What does it take to hold a surface built almost entirely of helices, where greasy side chains sit among acids, bases and polar groups? A binder has to bury something oily without stranding the charges nearby, and it has to answer each charge with the right partner. That is the problem posed by this site on a putative transcriptional regulator from Synechococcus sp. PCC 7502 (the chain here may be only one domain of it). The binder is a nanobody, which reaches the target with its three variable loops.

Every structure and every outcome below is computed, not measured: a structure prediction model scored each interface, and the effect of each sequence change is inferred from that. Whether any of these designs really binds is unknown. Residues are numbered straight along each chain, not by an antibody scheme.

Target: MVTSHQSAKLIKELRYRLGMTQEQFAVQLGVTVSAVNRWENGKVQPSPLALRAMEYLANKDHAMADA
Starting nanobody: QVQLVESVGGLVQPGDSLRLSCAASGPSFSRYEMAWFRQVPGKEREFVSHISIGGSTFYADSVEGRFTISRDSAKRTVYLQMNTLAPEDTAAYYCAAAPTFSFDTGRDSSYDSWGQGTLVTVSS

Here is the predicted structure of the unmutated complex.
């Protein structure tokens, strides 16, 4: 399992890869922008549900290649 | 599934350095999360290092500060630079790849492609 600091690095990388602001990312995930900010600064570990939602979002990137 | 081939390992002395490489065949190397694992005979395979497609790196506590993972997309190769080697680093080293993003970077089940393994022996 990753720590809150390790997940912070991956979350920020994912958001940059998707080209989203923290606010846009929060909207996509159904969370507050404050929650995203706290995740990316390593202040709190996202819930397992939030981590799963981010994995789905990351792996659906390939669908844009079909458009 | 990508095919992975590790470089030849070796026999080295304590304190030496060794660089392993892992060549990937396949057109989508830049989309793969890459990792190194190692296994001592009779023990469970253990995580060594991970590099994400965006370049974030992660290390097991036992190797942090001594080992460096890197990747070269043009050569479709991932590297493990191992410095300050000790007898406890003796193991078969495996390159691993995952085509999908996961927060479980240290679990071998996160990776679906594996190299054949290469032996690194650090003698006393």
């Amino acid at each position: 399992m990753v720590t809150s600091h390790q997940s912070a690095k991956l979350i920020k990388e994912l958001r940059y890869r998707l080209g989203m602001t923290q606010e846009q990312f929060a909207v996509q995930l159904g969370v507050t922008v404050s929650a995203v900010n706290r995740w990316e600064n390593g202040k709190v570990q996202p819930s397992p549900l939030a981590l799963r939602a981010m994995e789905y979002l990351a792996n659906k990137d390939h669908a844009m290649a079909d458009a | 599934q990508v095919q992975l081939v590790e470089s030849v390992g070796g026999l080295v002395q304590p304190g030496d350095s060794l660089r392993l490489s892992c060549a990937a065949s396949g057109p989508s190397f830049s989309r793969y999360e890459m990792a190194w694992f190692r296994q001592v005979p009779g023990k469970e395979r253990e995580f060594v290092s991970h590099i994400s497609i965006g370049g974030s790196t992660f290390y097991a506590d036992s190797v942090e500060g001594r080992f460096t993972i890197s990747r070269d997309s043009a050569k479709r190769t991932v590297y493990l630079q191992m410095n300050t080697l000790a007898p406890e680093d003796t193991a078969a080293y495996y390159c691993a790849a995952a085509p999908t993003f996961s927060f479980d970077t240290g679990r071998d089940s996160s990776y679906d492609s594996w190299g054949q393994g290469t032996l690194v022996t650090v003698s006393s």

The starting design is the first lead, and each mutant is compared with the current lead.

The Ser56→Gly, Asp104→Ser mutant binds the target far worse, probably. In the lead, binder Ser56, in the second loop, hydrogen-bonds to target Glu13 through both its backbone and its side chain, while Asp104, in the third loop, only grazes target Met1. The model can't place the mutant reliably, so there are no new contacts to read. Glycine has no side chain to offer Glu13, which may be part of the loss, but the two replacements aren't separated. The lead stays.

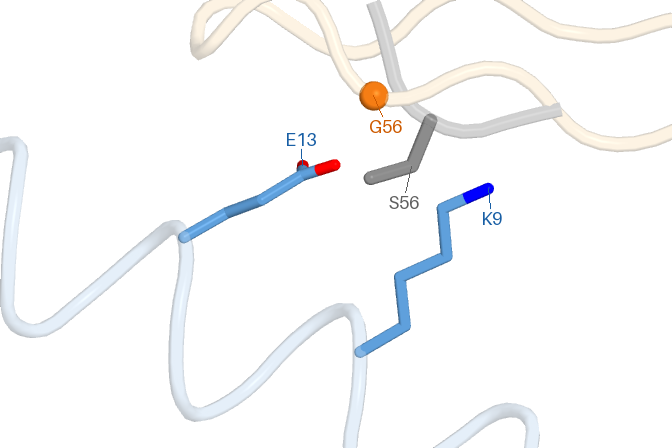
Close-up of Ser56→Gly, with the old side chain in gray, the new one in orange and target residues Lys9 and Glu13 in blue. Only one of the repeated predictions is pictured each time, with dashes for its possible hydrogen bonds; some don't hold up in repeat predictions, and the text doesn't count them.

Predicted effect of Phe101→Tyr plus Phe103→Leu on target engagement: strongly reduced relative to the current lead. Both sit in the third loop. Phe101 lies against target Leu10, Leu14, Glu55 and Ala58, and its backbone hydrogen-bonds to Asn59. Phe103 covers Ser7, Leu10, Ile11, Leu51, Met54 and Glu55, with a backbone hydrogen bond to Glu55. The mutant has no dependable pose. One replacement adds a polar hydroxyl and the other removes an aromatic ring, and either could be costly in a greasy pocket. The lead is unchanged.

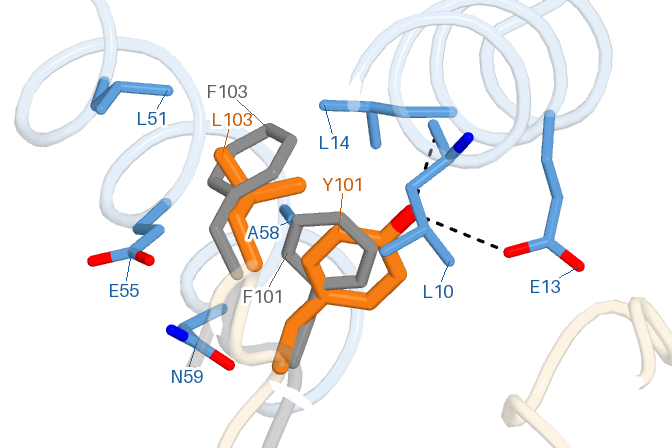
Close-up of Phe101→Tyr and Phe103→Leu, with target residues including Leu10, Leu14, Leu51, Glu55 and Ala58.

Put simply, Ser52→Asp is predicted to make this binder stick to the target much less tightly. Ser52, in the second loop, hydrogen-bonds to target Glu13. Aspartate brings a negative charge to a spot that already faces one, so repulsion is the likely reason, although the model settles on no reliable pose that would show it. This is a single replacement, so the loss belongs to it alone. The lead keeps its serine.

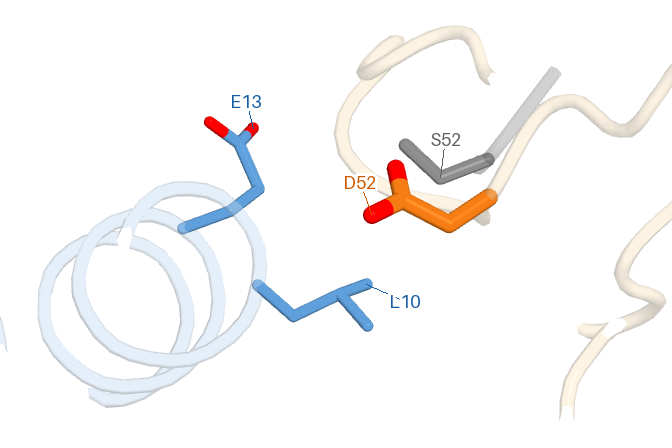
Close-up of Ser52→Asp, with target residues Leu10 and Glu13.

The Ile53→Leu, Phe103→Leu mutant binds the target far worse, probably. Ile53, in the second loop, rests on target Arg17, and Phe103 is the aromatic residue over Leu10, Ile11, Leu51 and Met54. Again no pose can be trusted. Isoleucine and leucine are alike in size and greasiness, so the lost ring at 103 looks the likelier culprit, but this mutant can't prove it. Neither replacement is kept.

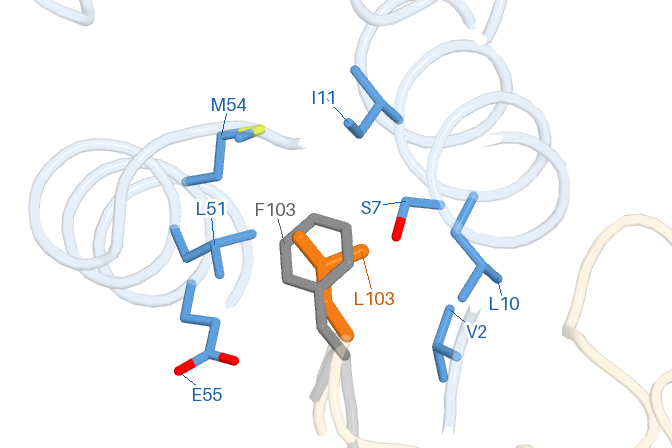
Close-up of Phe103→Leu, with target residues including Leu10, Ile11, Leu51, Met54 and Glu55.

Predicted effect of Arg31→Ser plus Arg107→Val on target engagement: comparable to the current lead. Arg31, in the first loop, lies against target His62, and the much smaller serine still touches it. Arg107, in the third loop, has only a glancing contact with Met1, and valine has no lasting one. The simplest inference is that neither arginine does much here, though two opposing effects could cancel. The lead stays as it was.

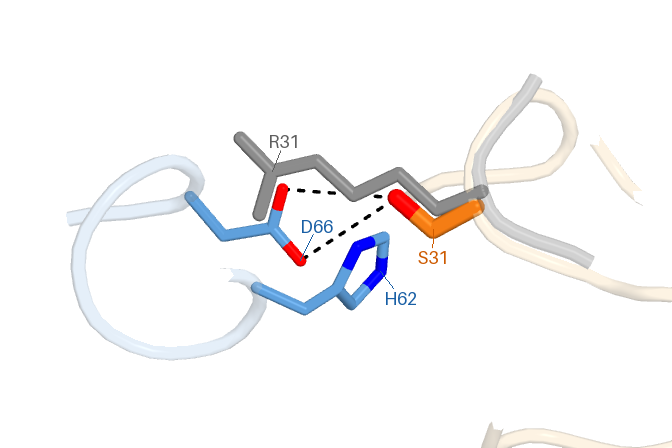
Close-up of Arg31→Ser, with target residues His62 and Asp66.

Put simply, Gly54→Val with Phe58→Asn is predicted to make this binder stick to the target less tightly. Both are in the second loop. Gly54 gives a backbone hydrogen bond to target Glu13; Val54 loses it and leans on Glu13 and Arg17 instead. Phe58 covers Gln6, Lys9 and Leu10, whereas Asn58 has only slight contact with Lys9 and Leu10. Nearby, Ser56 also loses its hydrogen bonds to Glu13. Polar asparagine is a poor stand-in for a greasy ring, but the blame can't be divided. The lead is retained.

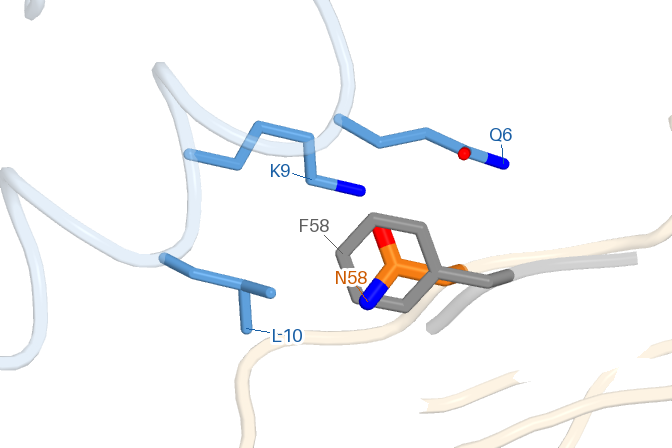
Close-up of Phe58→Asn, with target residues Gln6, Lys9 and Leu10.

The Gly54→Tyr, Phe101→Thr mutant binds the target far worse, probably. It puts a bulky ring where the lead has no side chain, and a small, partly polar residue where Phe101 meets Leu10, Leu14 and Ala58. The pose is unreliable, so the new contacts are unknown. Losing greasy surface at 101 is a reasonable suspect, with the tyrosine at 54 not cleared. Both positions revert.

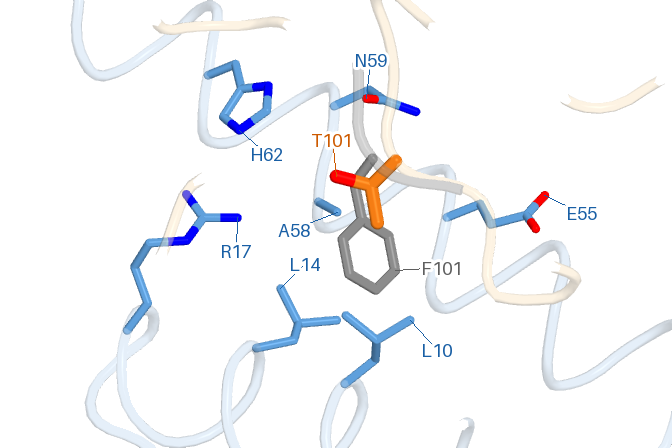
Close-up of Phe101→Thr, with target residues including Leu10, Leu14, Glu55, Ala58 and Asn59.

Predicted effect of Phe101→Leu on target engagement: comparable to the current lead. Leu101 still covers target Leu10, Leu14 and Ala58, but gives up its contact with Glu55 and the backbone hydrogen bond to Asn59. Elsewhere, the backbone of binder Pro99 gains a hydrogen bond to His62, Thr105 now meets Val2, and Thr57 loses its backbone bond to Lys9. Leucine is apparently greasy enough to hold this patch. With no gain predicted, phenylalanine stays in the lead.

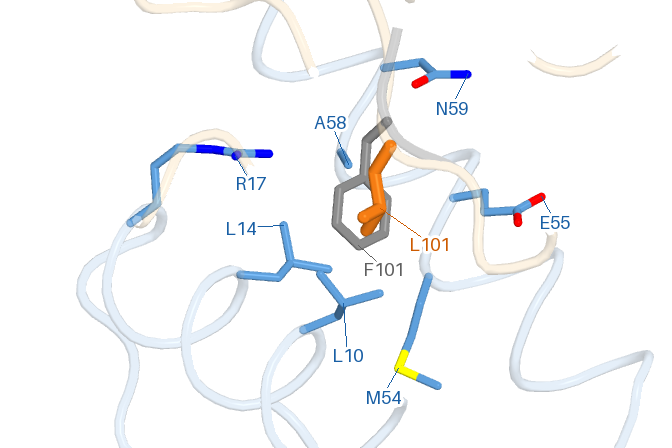
Close-up of Phe101→Leu, with target residues including Leu10, Leu14, Glu55, Ala58 and Asn59.

Put simply, Pro99→Arg is predicted to make this binder stick to the target more tightly. Pro99, in the third loop, is only just in reach of target His62, and Arg99 is only just in reach of His62 and Asn59. Those contacts don't explain the gain. The replacement does add a positive charge and a long side chain, but nothing in this model shows what they do. Arg99 is carried forward, and this mutant becomes the lead.

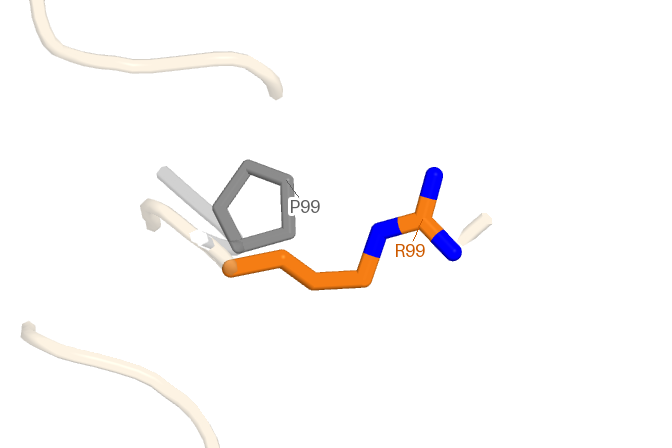
Close-up of Pro99→Arg, with no target residue close enough to be drawn.

The Gly55→Ile, Phe101→Ser mutant binds the target far worse, probably. Gly55, in the second loop, merely brushes target Glu13, while Phe101 has its usual place over Leu10, Leu14 and Ala58. The model finds no pose worth reading. Serine is small and polar, a weak match for that greasy patch, yet the isoleucine at 55 may share the blame. The lead with Arg99 stands.

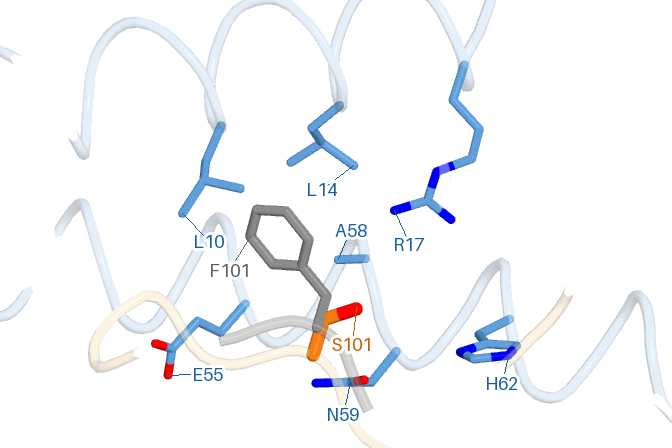
Close-up of Phe101→Ser, with target residues including Leu10, Leu14, Glu55, Ala58 and Asn59.

Predicted effect of Thr105→Val plus Gly106→Asp on target engagement: improved relative to the current lead. Both are in the third loop. Residue 105 has a marginal contact with target Leu10 before and after. Gly106 only grazes Met1, whereas the side chain of Asp106 hydrogen-bonds to the backbone of Met1 and also rests against that residue. The new polar side chain is the visible difference, though the pair isn't separated. Both replacements go into the new lead.

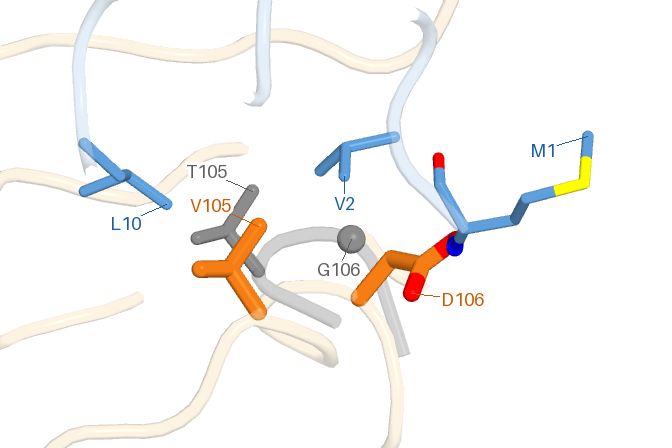
Close-up of Thr105→Val and Gly106→Asp, with target residues Met1, Val2 and Leu10.

Put simply, Ser52→Asn with Arg99→Gln is predicted to make this binder stick to the target much less tightly. Asn52 keeps a hydrogen bond to target Glu13. In the current lead, Arg99 forms a salt bridge with Asp66; uncharged Gln99 can't, and has only a slight contact with His62. Gly54 also loses its backbone hydrogen bond to Glu13, and Phe101 its contact with Arg17. The lost charge pair is a plausible cause, not an isolated one. The lead holds.

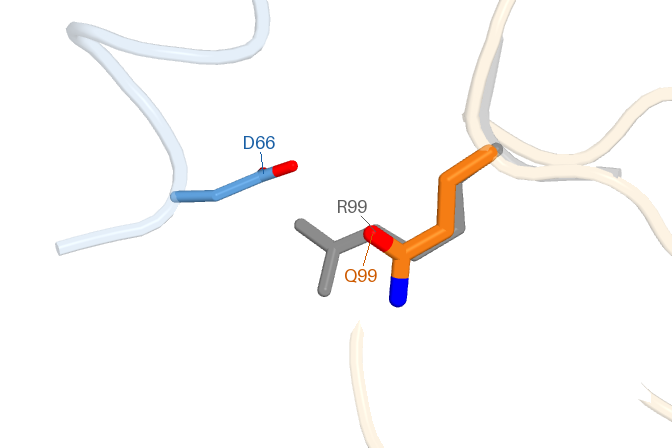
Close-up of Arg99→Gln, with target residue Asp66.

The Thr57→Met mutant binds the target about equally, probably. Residue 57, in the second loop, serves through its backbone, which hydrogen-bonds to target Lys9 in both versions. Asp106 no longer rests against Met1, with no clear cost. Since the bond at 57 is the backbone's, it makes sense that the side chain matters little. Threonine remains in the lead.

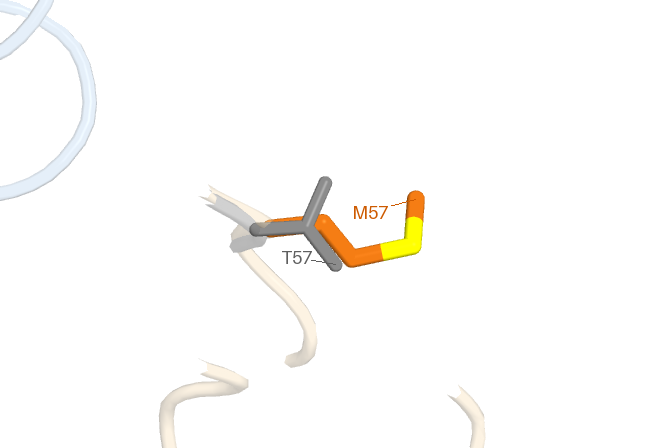
Close-up of Thr57→Met, with no target residue close enough to be drawn.

Predicted effect of Gly55→Lys plus Thr100→Gln on target engagement: comparable to the current lead. Lys55 only skims target Glu13, as the glycine does, despite its opposite charge. Gln100, in the third loop, gains a hydrogen bond to Asn59 and fuller contact with it, where Thr100 has only a light touch. An added polar contact evidently needn't improve the prediction. Neither replacement is adopted.

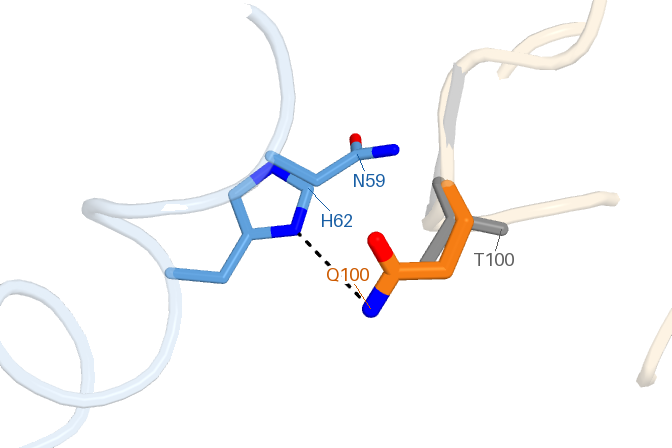
Close-up of Thr100→Gln, with target residues Asn59 and His62.

Put simply, Gly54→Ala with Phe103→Leu is predicted to make this binder stick to the target much less tightly. This time the pose can be read. Leu103 keeps target Leu10 and Leu51 but loses Ile11, Met54 and Glu55, including the backbone hydrogen bond to Glu55. Ala54 touches Glu13 but loses its backbone bond to it. Leucine is smaller than phenylalanine and seems to cover too little here, though Ala54 may contribute. The lead stays.

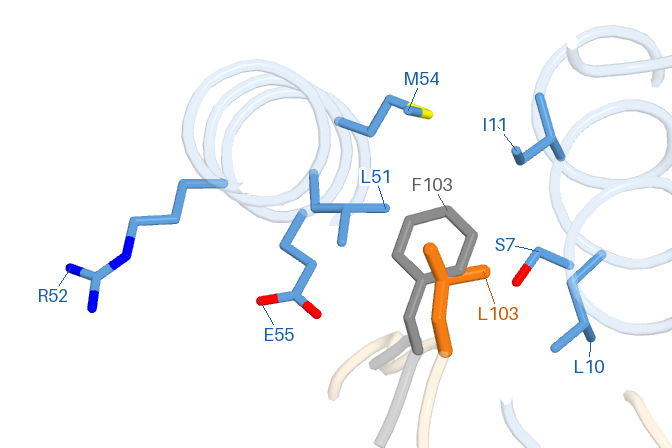
Close-up of Phe103→Leu, with target residues including Leu10, Ile11, Leu51, Met54 and Glu55.

The Gly54→Asn, Ser102→Gln mutant binds the target far worse, probably. On paper Asn54 looks good: it keeps the backbone hydrogen bond to target Glu13, touches that residue and adds a hydrogen bond to Arg17. Gln102, in the third loop, keeps a faint contact with Glu55 but loses the one with Leu10. Phe101 also loses Arg17. These modest shifts don't explain so large a drop. Both replacements are dropped.

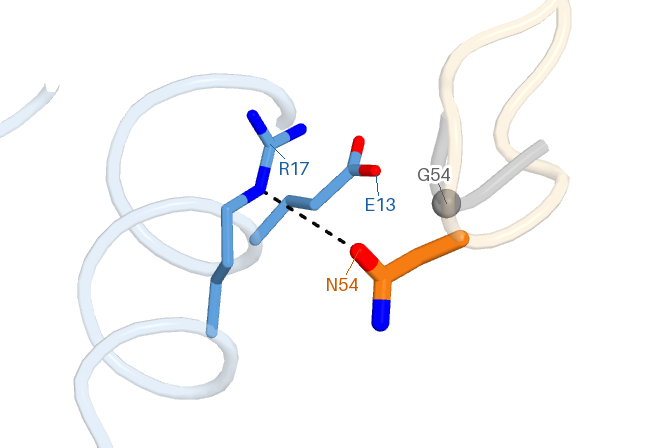
Close-up of Gly54→Asn, with target residues Glu13 and Arg17.

Predicted effect of Ser56→Thr plus Phe58→Leu on target engagement: improved relative to the current lead. Thr56 keeps the side-chain hydrogen bond to target Glu13, adds a backbone one and gains contact with Lys9. Leu58 covers Gln6, Lys9 and Leu10 just as the phenylalanine does, and neighboring Tyr59 gains a backbone hydrogen bond to Gln6. Threonine keeps serine's hydroxyl and adds a methyl group, which may help, but the two replacements are untested apart. Both enter the new lead.

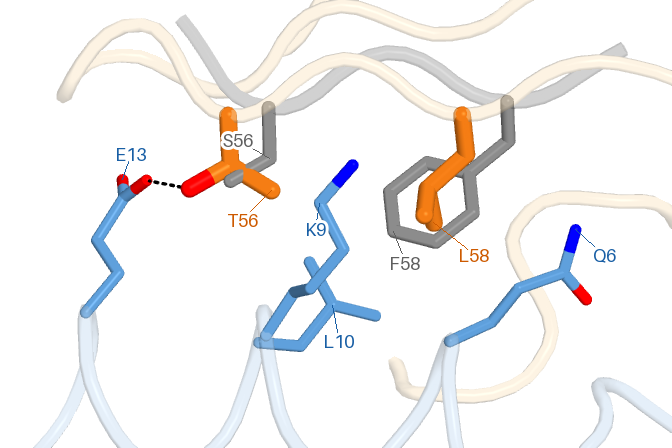
Close-up of Ser56→Thr and Phe58→Leu, with target residues Gln6, Lys9, Leu10 and Glu13.

Put simply, Leu58→Tyr with Phe101→Gln is predicted to make this binder stick to the target much less tightly. The side chain of Tyr58 hydrogen-bonds to the backbone of target Gln6 but loses Lys9. Gln101 hydrogen-bonds to Arg17 and keeps its backbone bond to Asn59, yet gives up Leu10, Leu14 and Glu55. Binder Glu33, in the first loop, also loses its salt bridge with Arg17. Trading greasy cover for a polar contact at 101 is a likely cost, not a proven one. The lead is unchanged.

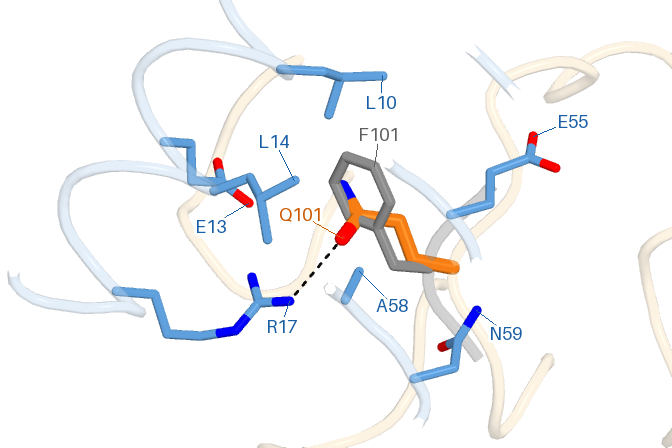
Close-up of Phe101→Gln, with target residues including Leu10, Leu14, Arg17, Glu55 and Ala58.

The Gly54→Tyr, Arg99→Tyr mutant binds the target worse, probably. Tyr54 lies against target Glu13 and Arg17 but loses the backbone hydrogen bond to Glu13. Tyr99 rests on His62 and hydrogen-bonds to Asp66, in place of the arginine's salt bridge with Asp66 and backbone bond to His62. A neutral ring can't replace a positive charge beside an acid, which may explain part of the drop. The lead keeps Gly54 and Arg99.

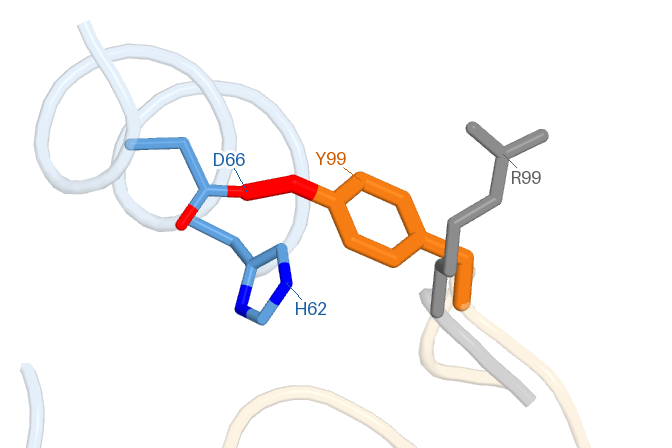
Close-up of Arg99→Tyr, with target residues His62 and Asp66.

The best design overall is therefore the one carrying Ser56→Thr, Phe58→Leu, Pro99→Arg, Thr105→Val and Gly106→Asp, and it is predicted to bind far better than the starting nanobody.

Final nanobody: QVQLVESVGGLVQPGDSLRLSCAASGPSFSRYEMAWFRQVPGKEREFVSHISIGGTTLYADSVEGRFTISRDSAKRTVYLQMNTLAPEDTAAYYCAAARTFSFDVDRDSSYDSWGQGTLVTVSS

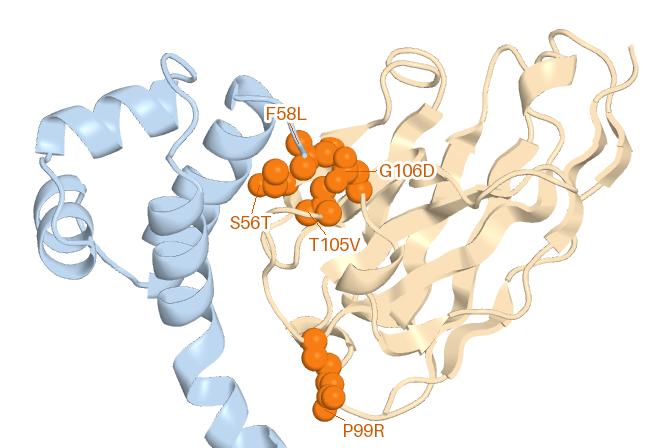
The whole final complex, with the target in pale blue, the binder in pale orange and the side chains that differ from the start as orange spheres.

So what does this target want? The predictions favor a greasy core from the third loop. Position 103 should stay phenylalanine, since leucine there comes with a large predicted loss beside three different partners, though never alone. Position 101 needs a greasy side chain: leucine alone holds level, while threonine, serine and glutamine all appear in much weaker mutants, as does tyrosine, each with a second change. At 58, leucine and phenylalanine both cover Gln6, Lys9 and Leu10, and asparagine looks like a poor choice.

Around target Glu13, the predictions favor small, neutral hydrogen-bonding residues: serine at 52, with aspartate clearly to be avoided, and threonine at 56. Keep glycine at 54; valine, tyrosine, alanine and asparagine all come with losses, though always alongside another change, and the contacts don't fully say why. Facing Asp66, arginine at 99 is favored over glutamine or tyrosine, and aspartate at 106 seems to suit Met1. Positions 31, 57 and 107 look tolerant, so they are unlikely places to find much gain. Above all, an extra hydrogen bond isn't worth much here if it costs greasy cover.